# Substitutions in a minibinder against a Clupeoidei fatty-acid binding protein

The binder covers a helical stretch of the target rich in hydrophobic and basic side chains, together with neighbouring loops and strands. The target is a cytosolic fatty-acid binding proteins domain-containing protein from Clupeoidei, and the binder is a 74-residue minibinder. All structures and binding outcomes here are computational predictions, not assay measurements.

Target sequence: MAEKFVGTWKLVKSENFEDYLKELGVGFAKRQIACKVKPSMTISVDADGTINVQTERKDMKFKLNEEFEVTTGDDRKTKNVVKLDNGVLVQRQTWEGKEMTIERELVSDKLVTKLKIGEVVAVRTFEKEA

Starting binder sequence: SDFDILAEANYELKRRIRNWFRRNPDKRDVLYRPGFYKEVSDRVDGIPDGLSDYELLRRIEQITEEVTREFRAQ

Modelled complex:
Amino acid sequence: MAEKFVGTWKLVKSENFEDYLKELGVGFAKRQIACKVKPSMTISVDADGTINVQTERKDMKFKLNEEFEVTTGDDRKTKNVVKLDNGVLVQRQTWEGKEMTIERELVSDKLVTKLKIGEVVAVRTFEKEA
Amino acid sequence: SDFDILAEANYELKRRIRNWFRRNPDKRDVLYRPGFYKEVSDRVDGIPDGLSDYELLRRIEQITEEVTREFRAQ
Repeated sequence: MAEKFVGTWKLVKSENFEDYLKELGVGFAKRQIACKVKPSMTISVDADGTINVQTERKDMKFKLNEEFEVTTGDDRKTKNVVKLDNGVLVQRQTWEGKEMTIERELVSDKLVTKLKIGEVVAVRTFEKEA
Repeated sequence: SDFDILAEANYELKRRIRNWFRRNPDKRDVLYRPGFYKEVSDRVDGIPDGLSDYELLRRIEQITEEVTREFRAQ
């Protein structure tokens, strides 16, 4: 189920990410900085079904189908639900009447992440580090 | 959410601010003042599009210097 996403993943490709950040409201300076970062993230699943997503700067813990709150790095106070839909991990994030969606899917052993806000779609591709 | 990228961008901004203080160690006291980083970050958010990487670095340093001067005058 969600366990196929388990591992340590490194960003290897990023498409349209600056336009996504612009639509999100991120200023020029932080967009330039963010577009140069190549993050790693570690996904794990606890025995009780809790999914953990960890980076060097933040961690996020949630269970499928249960709403949770996250304050983002750009200080948005968001509500989130993550569902597993036909093998795709789908996160809906809402704040102040706005909405974005993150879809995570394994394609040919790569973790393909689609970030969607309005009509803007960014695609960020990760490879397993070990 | 890909909010780890924005946290990483903020970390990198802080690192660039701190590099200015390596060259200006006598002014490092402002780093302990409440609101210093937030003021720099807020002004950085107002930097217009179209700067090169070098121009952006210089603009961040200028903002850091300006806010430092203002906080020390308080």

In the starting model, the binder's N-terminal loop lies against the target's strands, where D2 forms a salt bridge with target R124. Binder helix 1 runs past target I33, V37 and R57, while helices 3 and 4 and their connecting loop meet the helical surface from target F28 to K36.

Each mutant is built on and compared with the incumbent, the best design so far, which is initially the starting binder. Residues belong to the binder unless labelled as the target's.

## E8Y/Y11E

The sequence containing E8Y/Y11E is predicted to bind about as tightly as the incumbent. Y8 gives up the salt bridge from E8 to target R57 and adds packing against target I33, while E11 forms a new bridge to the same arginine. Moving the charge one helical turn may therefore be an even exchange. Neither substitution is kept.

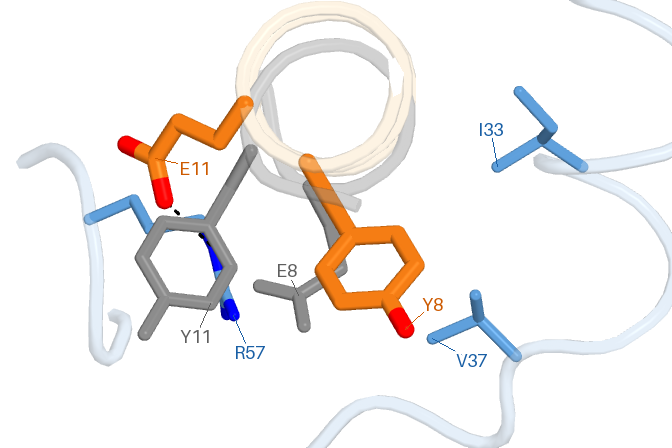
E8Y/Y11E near target I33, V37 and R57, with old side chains gray, new ones orange and target residues blue. Dashes in these pictures mark polar contacts in a single prediction; the text goes by what most predictions agree on, which may be fewer bonds.

## D49E/G50A

With D49E/G50A, the modelled binder holds the target less firmly, and the incumbent stays. E49 preserves the loop's contact with target F28 and salt bridge to target R31, and position 50 remains peripheral. Helix 1 loses some packing against target I33 and A34. The loop may need glycine's flexibility, although its own contacts do not explain the decline.

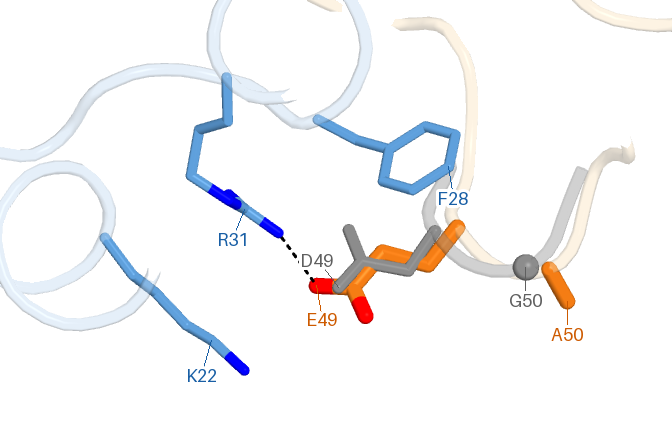
D49E/G50A beside target K22, F28 and R31.

## R15Q/R16F

With R15Q/R16F, the predicted hold on the target tightens, and this mutant becomes the incumbent. Neither new side chain in helix 1 makes a lasting target contact, and the packing of R16 against target I33 disappears. Elsewhere, N10 gains a hydrogen bond to target K30, and D4 shifts from target T55 to target K58. Removing positive charge near a basic surface may help, but the two substitutions cannot be credited separately.

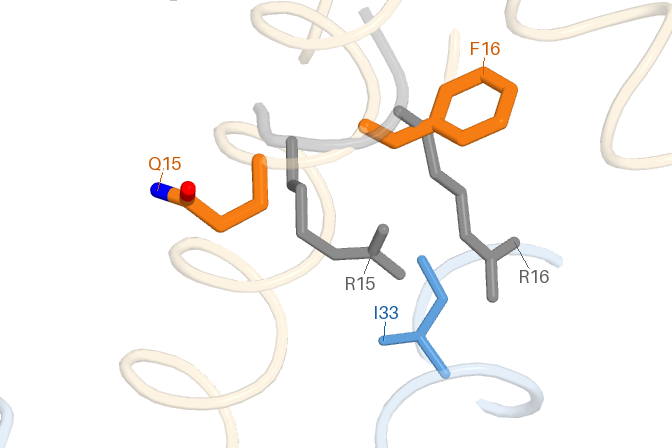
R15Q/R16F with target I33.

## A9E/G50E

The computed effect of A9E/G50E on binding is a large reduction, and the pair is discarded. E9 still lies against target I33 and A34, placing a carboxylate on a hydrophobic patch previously met by a methyl group. E50 only grazes target F28, and N10 loses its hydrogen bond to target K30. Burying a charge and replacing the loop glycine are both plausible costs.

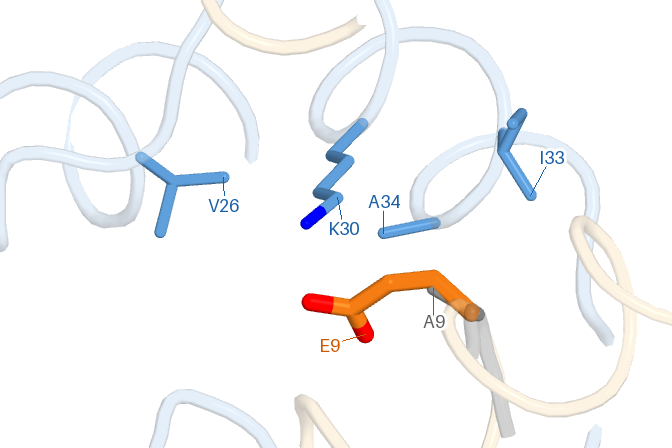
A9E among target V26, K30, I33 and A34.

## S1D/L51I

S1D/L51I appears detrimental to predicted binding and is not retained. At the N-terminus, D1 exchanges serine's contact with target M41 for a salt bridge to target R104, while D2 loses its bridge to target R124. Position 51 hardly reaches target F28 in either model. The new ion pair may not compensate for the lost one.

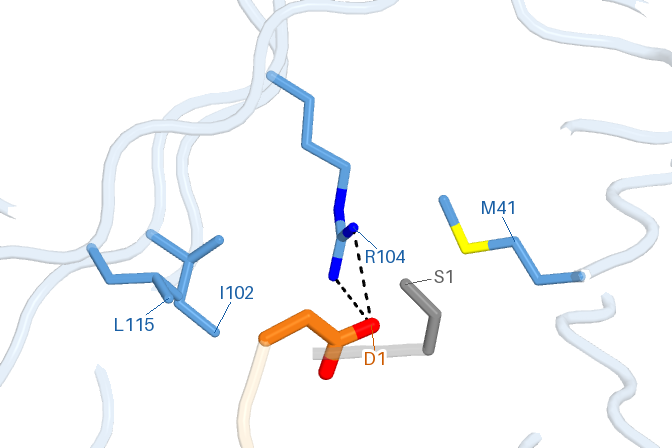
S1D with target M41, I102, R104 and L115, the old binder superimposed on the new pose.

## F3E/S41L

For F3E/S41L, modelled binding deteriorates, so the incumbent stands. F3 rests against target V53 and M60, whereas E3 moves to target V70 and T72, consistent with a charge avoiding a hydrophobic site. In helix 3, L41 cannot make serine's hydrogen bond to target K30. The salt bridges from D45 to that lysine and from D2 to target R124 also disappear.

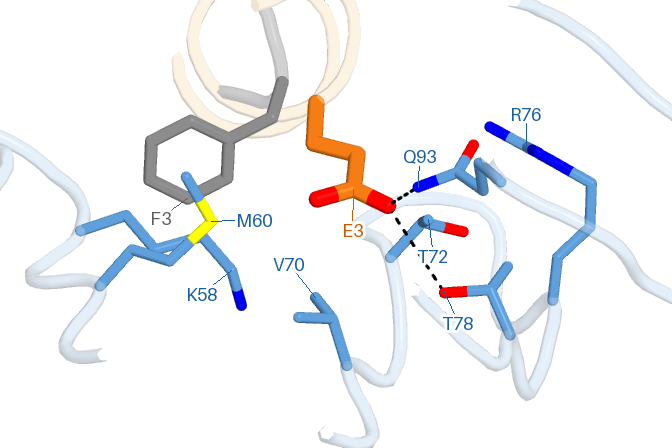
F3E with nearby target residues including K58, M60, V70 and T72.

## I5P/F16M

The sequence containing I5P/F16M is predicted to bind more tightly and becomes the incumbent. At the start of helix 1, P5 retains contact with target F17 and trades target V37 and P39 for target L21. M16 just brushes target I33, where F16 has no persistent contact. F3 adds packing against target D59, and L6 against target K30. Proline suits a helix's first turn and may steady this segment, though its contribution is not isolated.

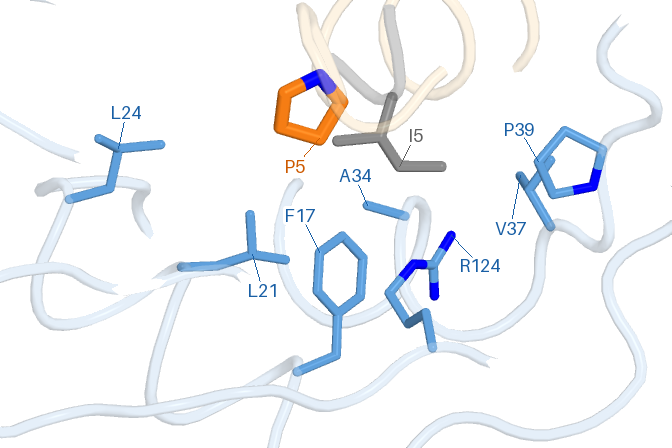
I5P with nearby target residues including F17, L21, V37 and P39.

## D29E/Y54E

With D29E/Y54E, the binder is expected to hold the target about as firmly, and the incumbent is unchanged. Positions 29 in helix 2 and 54 in helix 4 have no stable target contact before or after substitution, which probably explains their tolerance.

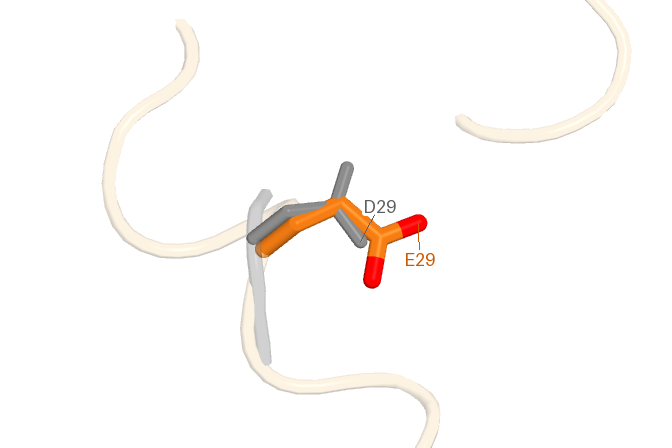
D29E, with no target residue close enough to draw.

## F3Y/D49E

With F3Y/D49E, the computed hold is essentially unchanged, and the pair is not adopted. Y3 keeps the aromatic packing against target K58 and M60, exchanges target V53 for V70, and hydrogen-bonds to the backbone of target D59. E49 maintains the contacts with target F28 and R31. Both substitutions seem to conserve the chemistry their sites use.

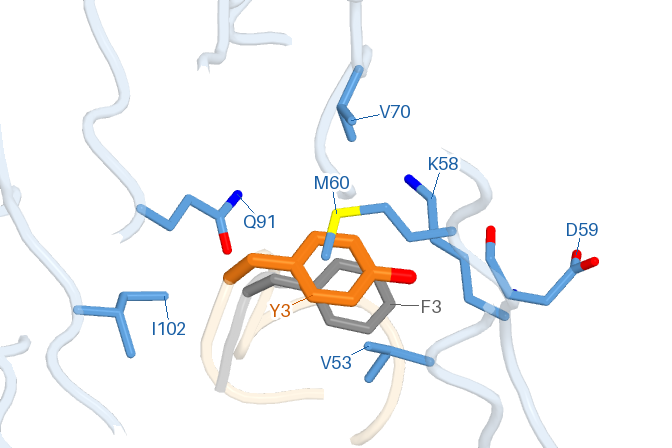
F3Y with nearby target residues including V53, K58, D59, M60 and V70.

## F3Y/D4H

The predicted effect of F3Y/D4H is a reduction in binding, and the mutant is set aside. H4 still touches target K58 and T72 but lacks aspartate's salt bridge to that lysine and hydrogen bond to the target G73 backbone. Y3 relocates to target P39 and R124, and D2 loses its bridge to that arginine. Because F3Y is tolerated alongside D49E, D4H is the likelier cause.

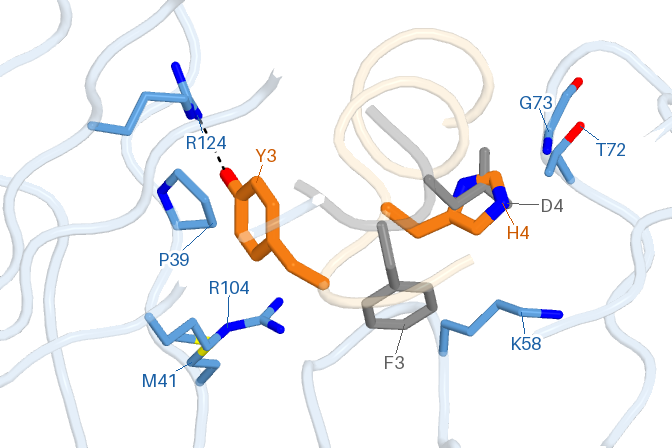
F3Y/D4H near target P39, K58, G73 and R124, the old binder overlaid on the new pose.

## D4G/I47G

D4G/I47G appears to weaken modelled binding and is not carried forward. G4 loses the interactions of D4 with target K58, T72 and G73, and D2 again parts from target R124. In the loop after helix 3, G47 loses isoleucine's packing against target A29. Besides removing contacts, the glycines may make both loops harder to order.

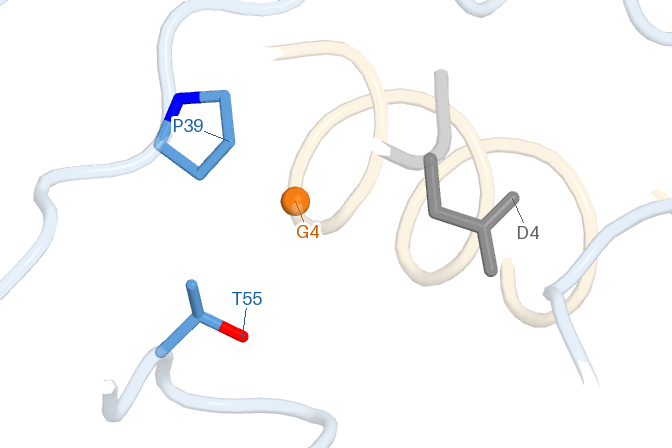
D4G with target P39 and T55, the old binder superimposed on the new pose.

## N10Q/I47Y

For N10Q/I47Y, predicted binding deteriorates sharply, and the incumbent remains. N10 hydrogen-bonds to the backbone of target G73, whereas the longer Q10 bonds to target K30 instead. Y47 leaves target A29 and only skims target F28, and F3 loses contact with target K58 and D59. Either larger side chain could disturb the fit.

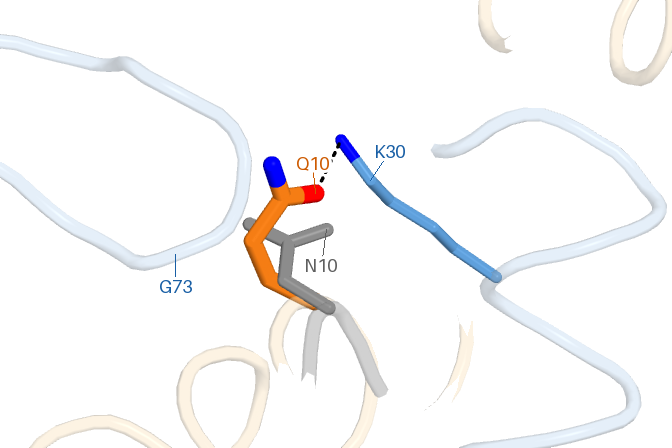
N10Q with target K30 and G73.

## F3L/Y11E

The sequence containing F3L/Y11E is predicted to bind more loosely and is dropped. L3 keeps target V53 and M60 but no longer reaches target K58 and D59, suggesting that an aromatic ring fills this site better. E11, like Y11, lies against target R57, here without the salt bridge seen in E8Y/Y11E.

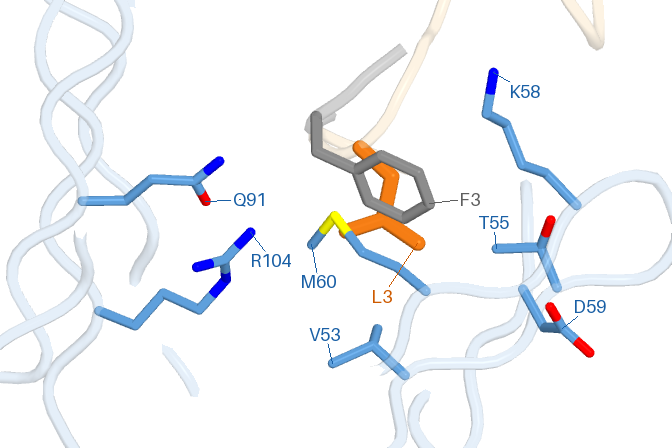
F3L with nearby target residues including V53, K58, D59 and M60.

## S41D/L56H

With S41D/L56H, the modelled binder holds the target far less firmly, and neither change is kept. D41 replaces a hydrogen bond to target K30 with a salt bridge, but D45 loses its own bridge to that lysine. In helix 4, H56 retains target A29 and gains target I33 while losing target F28 and Q32. The acids may compete for one partner, and histidine may cover this patch less well than leucine.

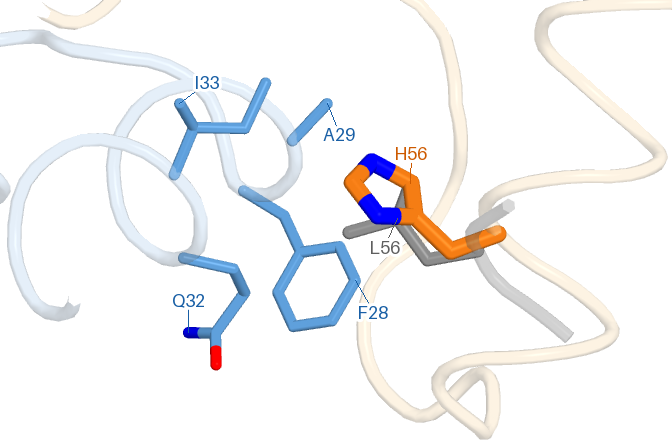
L56H with target F28, A29, Q32 and I33.

## F3E/E8Y

With F3E/E8Y, the predicted hold loosens greatly, leaving the incumbent in place. E3 abandons the site around target V53 and M60 and pairs with target R124, which D2 releases. Y8 adds packing against target P39 but loses glutamate's hydrogen bond to target T55. As in F3E/S41L, an acid at position 3 seems to rearrange the N-terminal loop.

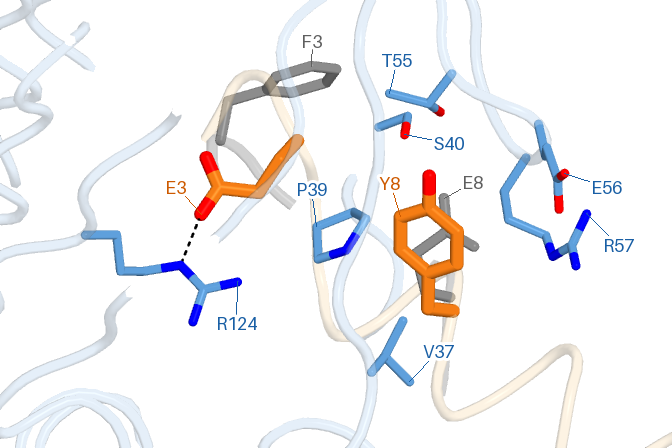
F3E/E8Y near target V37, P39, T55, R57 and R124, the old binder overlaid on the new pose.

## D4T/E8Y

Judged against the incumbent, D4T/E8Y produces a large reduction in computed binding and is rejected. T4 moves to target P39 and T55, giving up the polar links to target K58 and G73. Y8 again lacks the hydrogen bond to target T55, and D2 separates from target R124. The earlier tolerance of E8Y points toward D4T, although that result involves Y11E and a different incumbent.

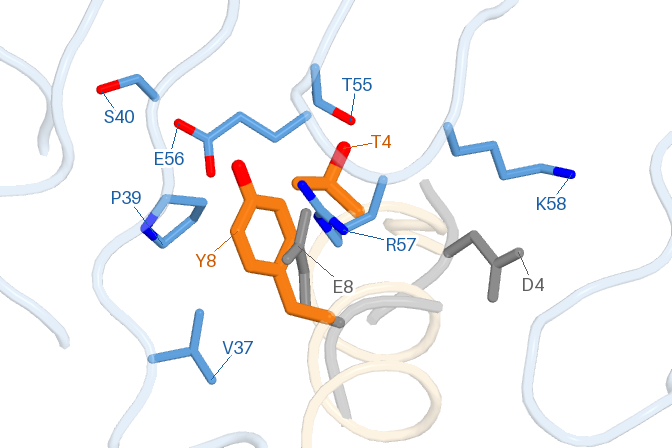
D4T/E8Y with nearby target residues including V37, P39, T55, R57 and K58.

## Y11E/S41K

Y11E/S41K appears detrimental to predicted binding and is not adopted. E11 adds a salt bridge to target R57, and K41 forms one with target D75. However, K41 also replaces serine's hydrogen bond to target K30 with a close approach of like charges, and F3 loses some packing. These costs may outweigh the new ion pairs.

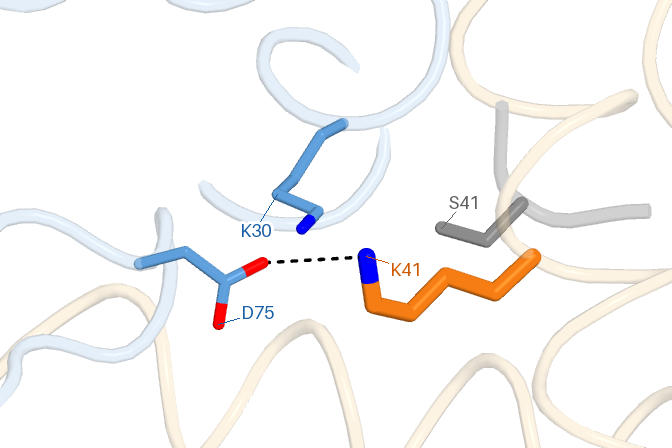
S41K with target K30 and D75.

## E8K/D45E

For E8K/D45E, modelled binding deteriorates, and the incumbent is retained. K8 pairs with target E56, giving up the contacts of E8 with target T55 and R57. E45 keeps the bridge to target K30 and adds a hydrogen bond to the target G27 backbone. D2 and F3 both lose packing, so the charge reversal may unsettle the nearby N-terminal loop, though D45E could also contribute.

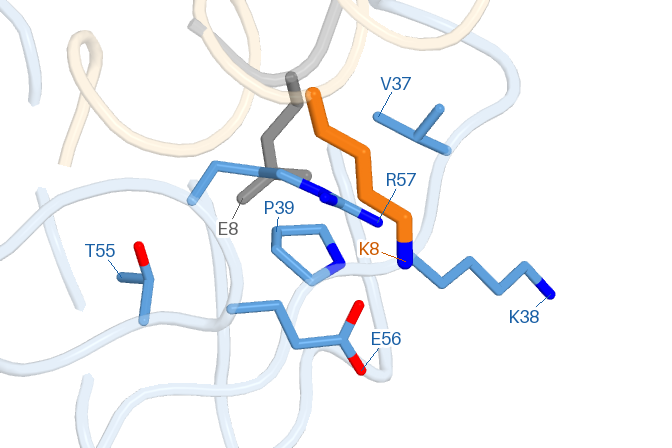
E8K with nearby target residues including V37, T55, E56 and R57.

## Final design and the target's preferences

The best design comes from the I5P/F16M mutant and differs from the start by I5P/R15Q/R16M. Its predicted binding is far better than that of the starting binder, and its interface is modelled with confidence.

Final binder sequence: SDFDPLAEANYELKQMIRNWFRRNPDKRDVLYRPGFYKEVSDRVDGIPDGLSDYELLRRIEQITEEVTREFRAQ

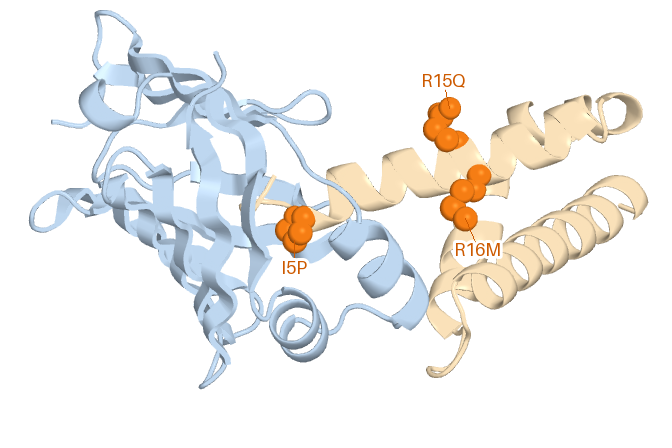
The final complex, with the target pale blue, the binder pale orange and side chains that differ from the start as orange spheres.

The predictions favor an N-terminal loop with an aromatic residue between two aspartates. D2 pairs with target R124, phenylalanine or tyrosine at position 3 covers target K58 and M60, and D4 engages target K58 and G73. D2 itself is never substituted, but every mutant that loses its bridge to target R124 has weaker predicted binding.

In helix 1, the favored design has proline at position 5 against target F17 and L21, a small nonpolar residue at 9, asparagine at 10 for the target G73 backbone, and uncharged residues at 15 and 16. Farther along, it offers serine at 41 and an acid at 45 to target K30, an acid at 49 to target R31, and aliphatic side chains at 47, 51 and 56 to the patch at target F28 and A29.

The predictions disfavor acids at positions 3 and 9, lysine at 8 or 41, and replacement of D4, S41, I47 or G50. A new salt bridge is no assurance of improvement when established contacts are lost. Because all substitutions come in pairs, these preferences for individual positions remain inferences.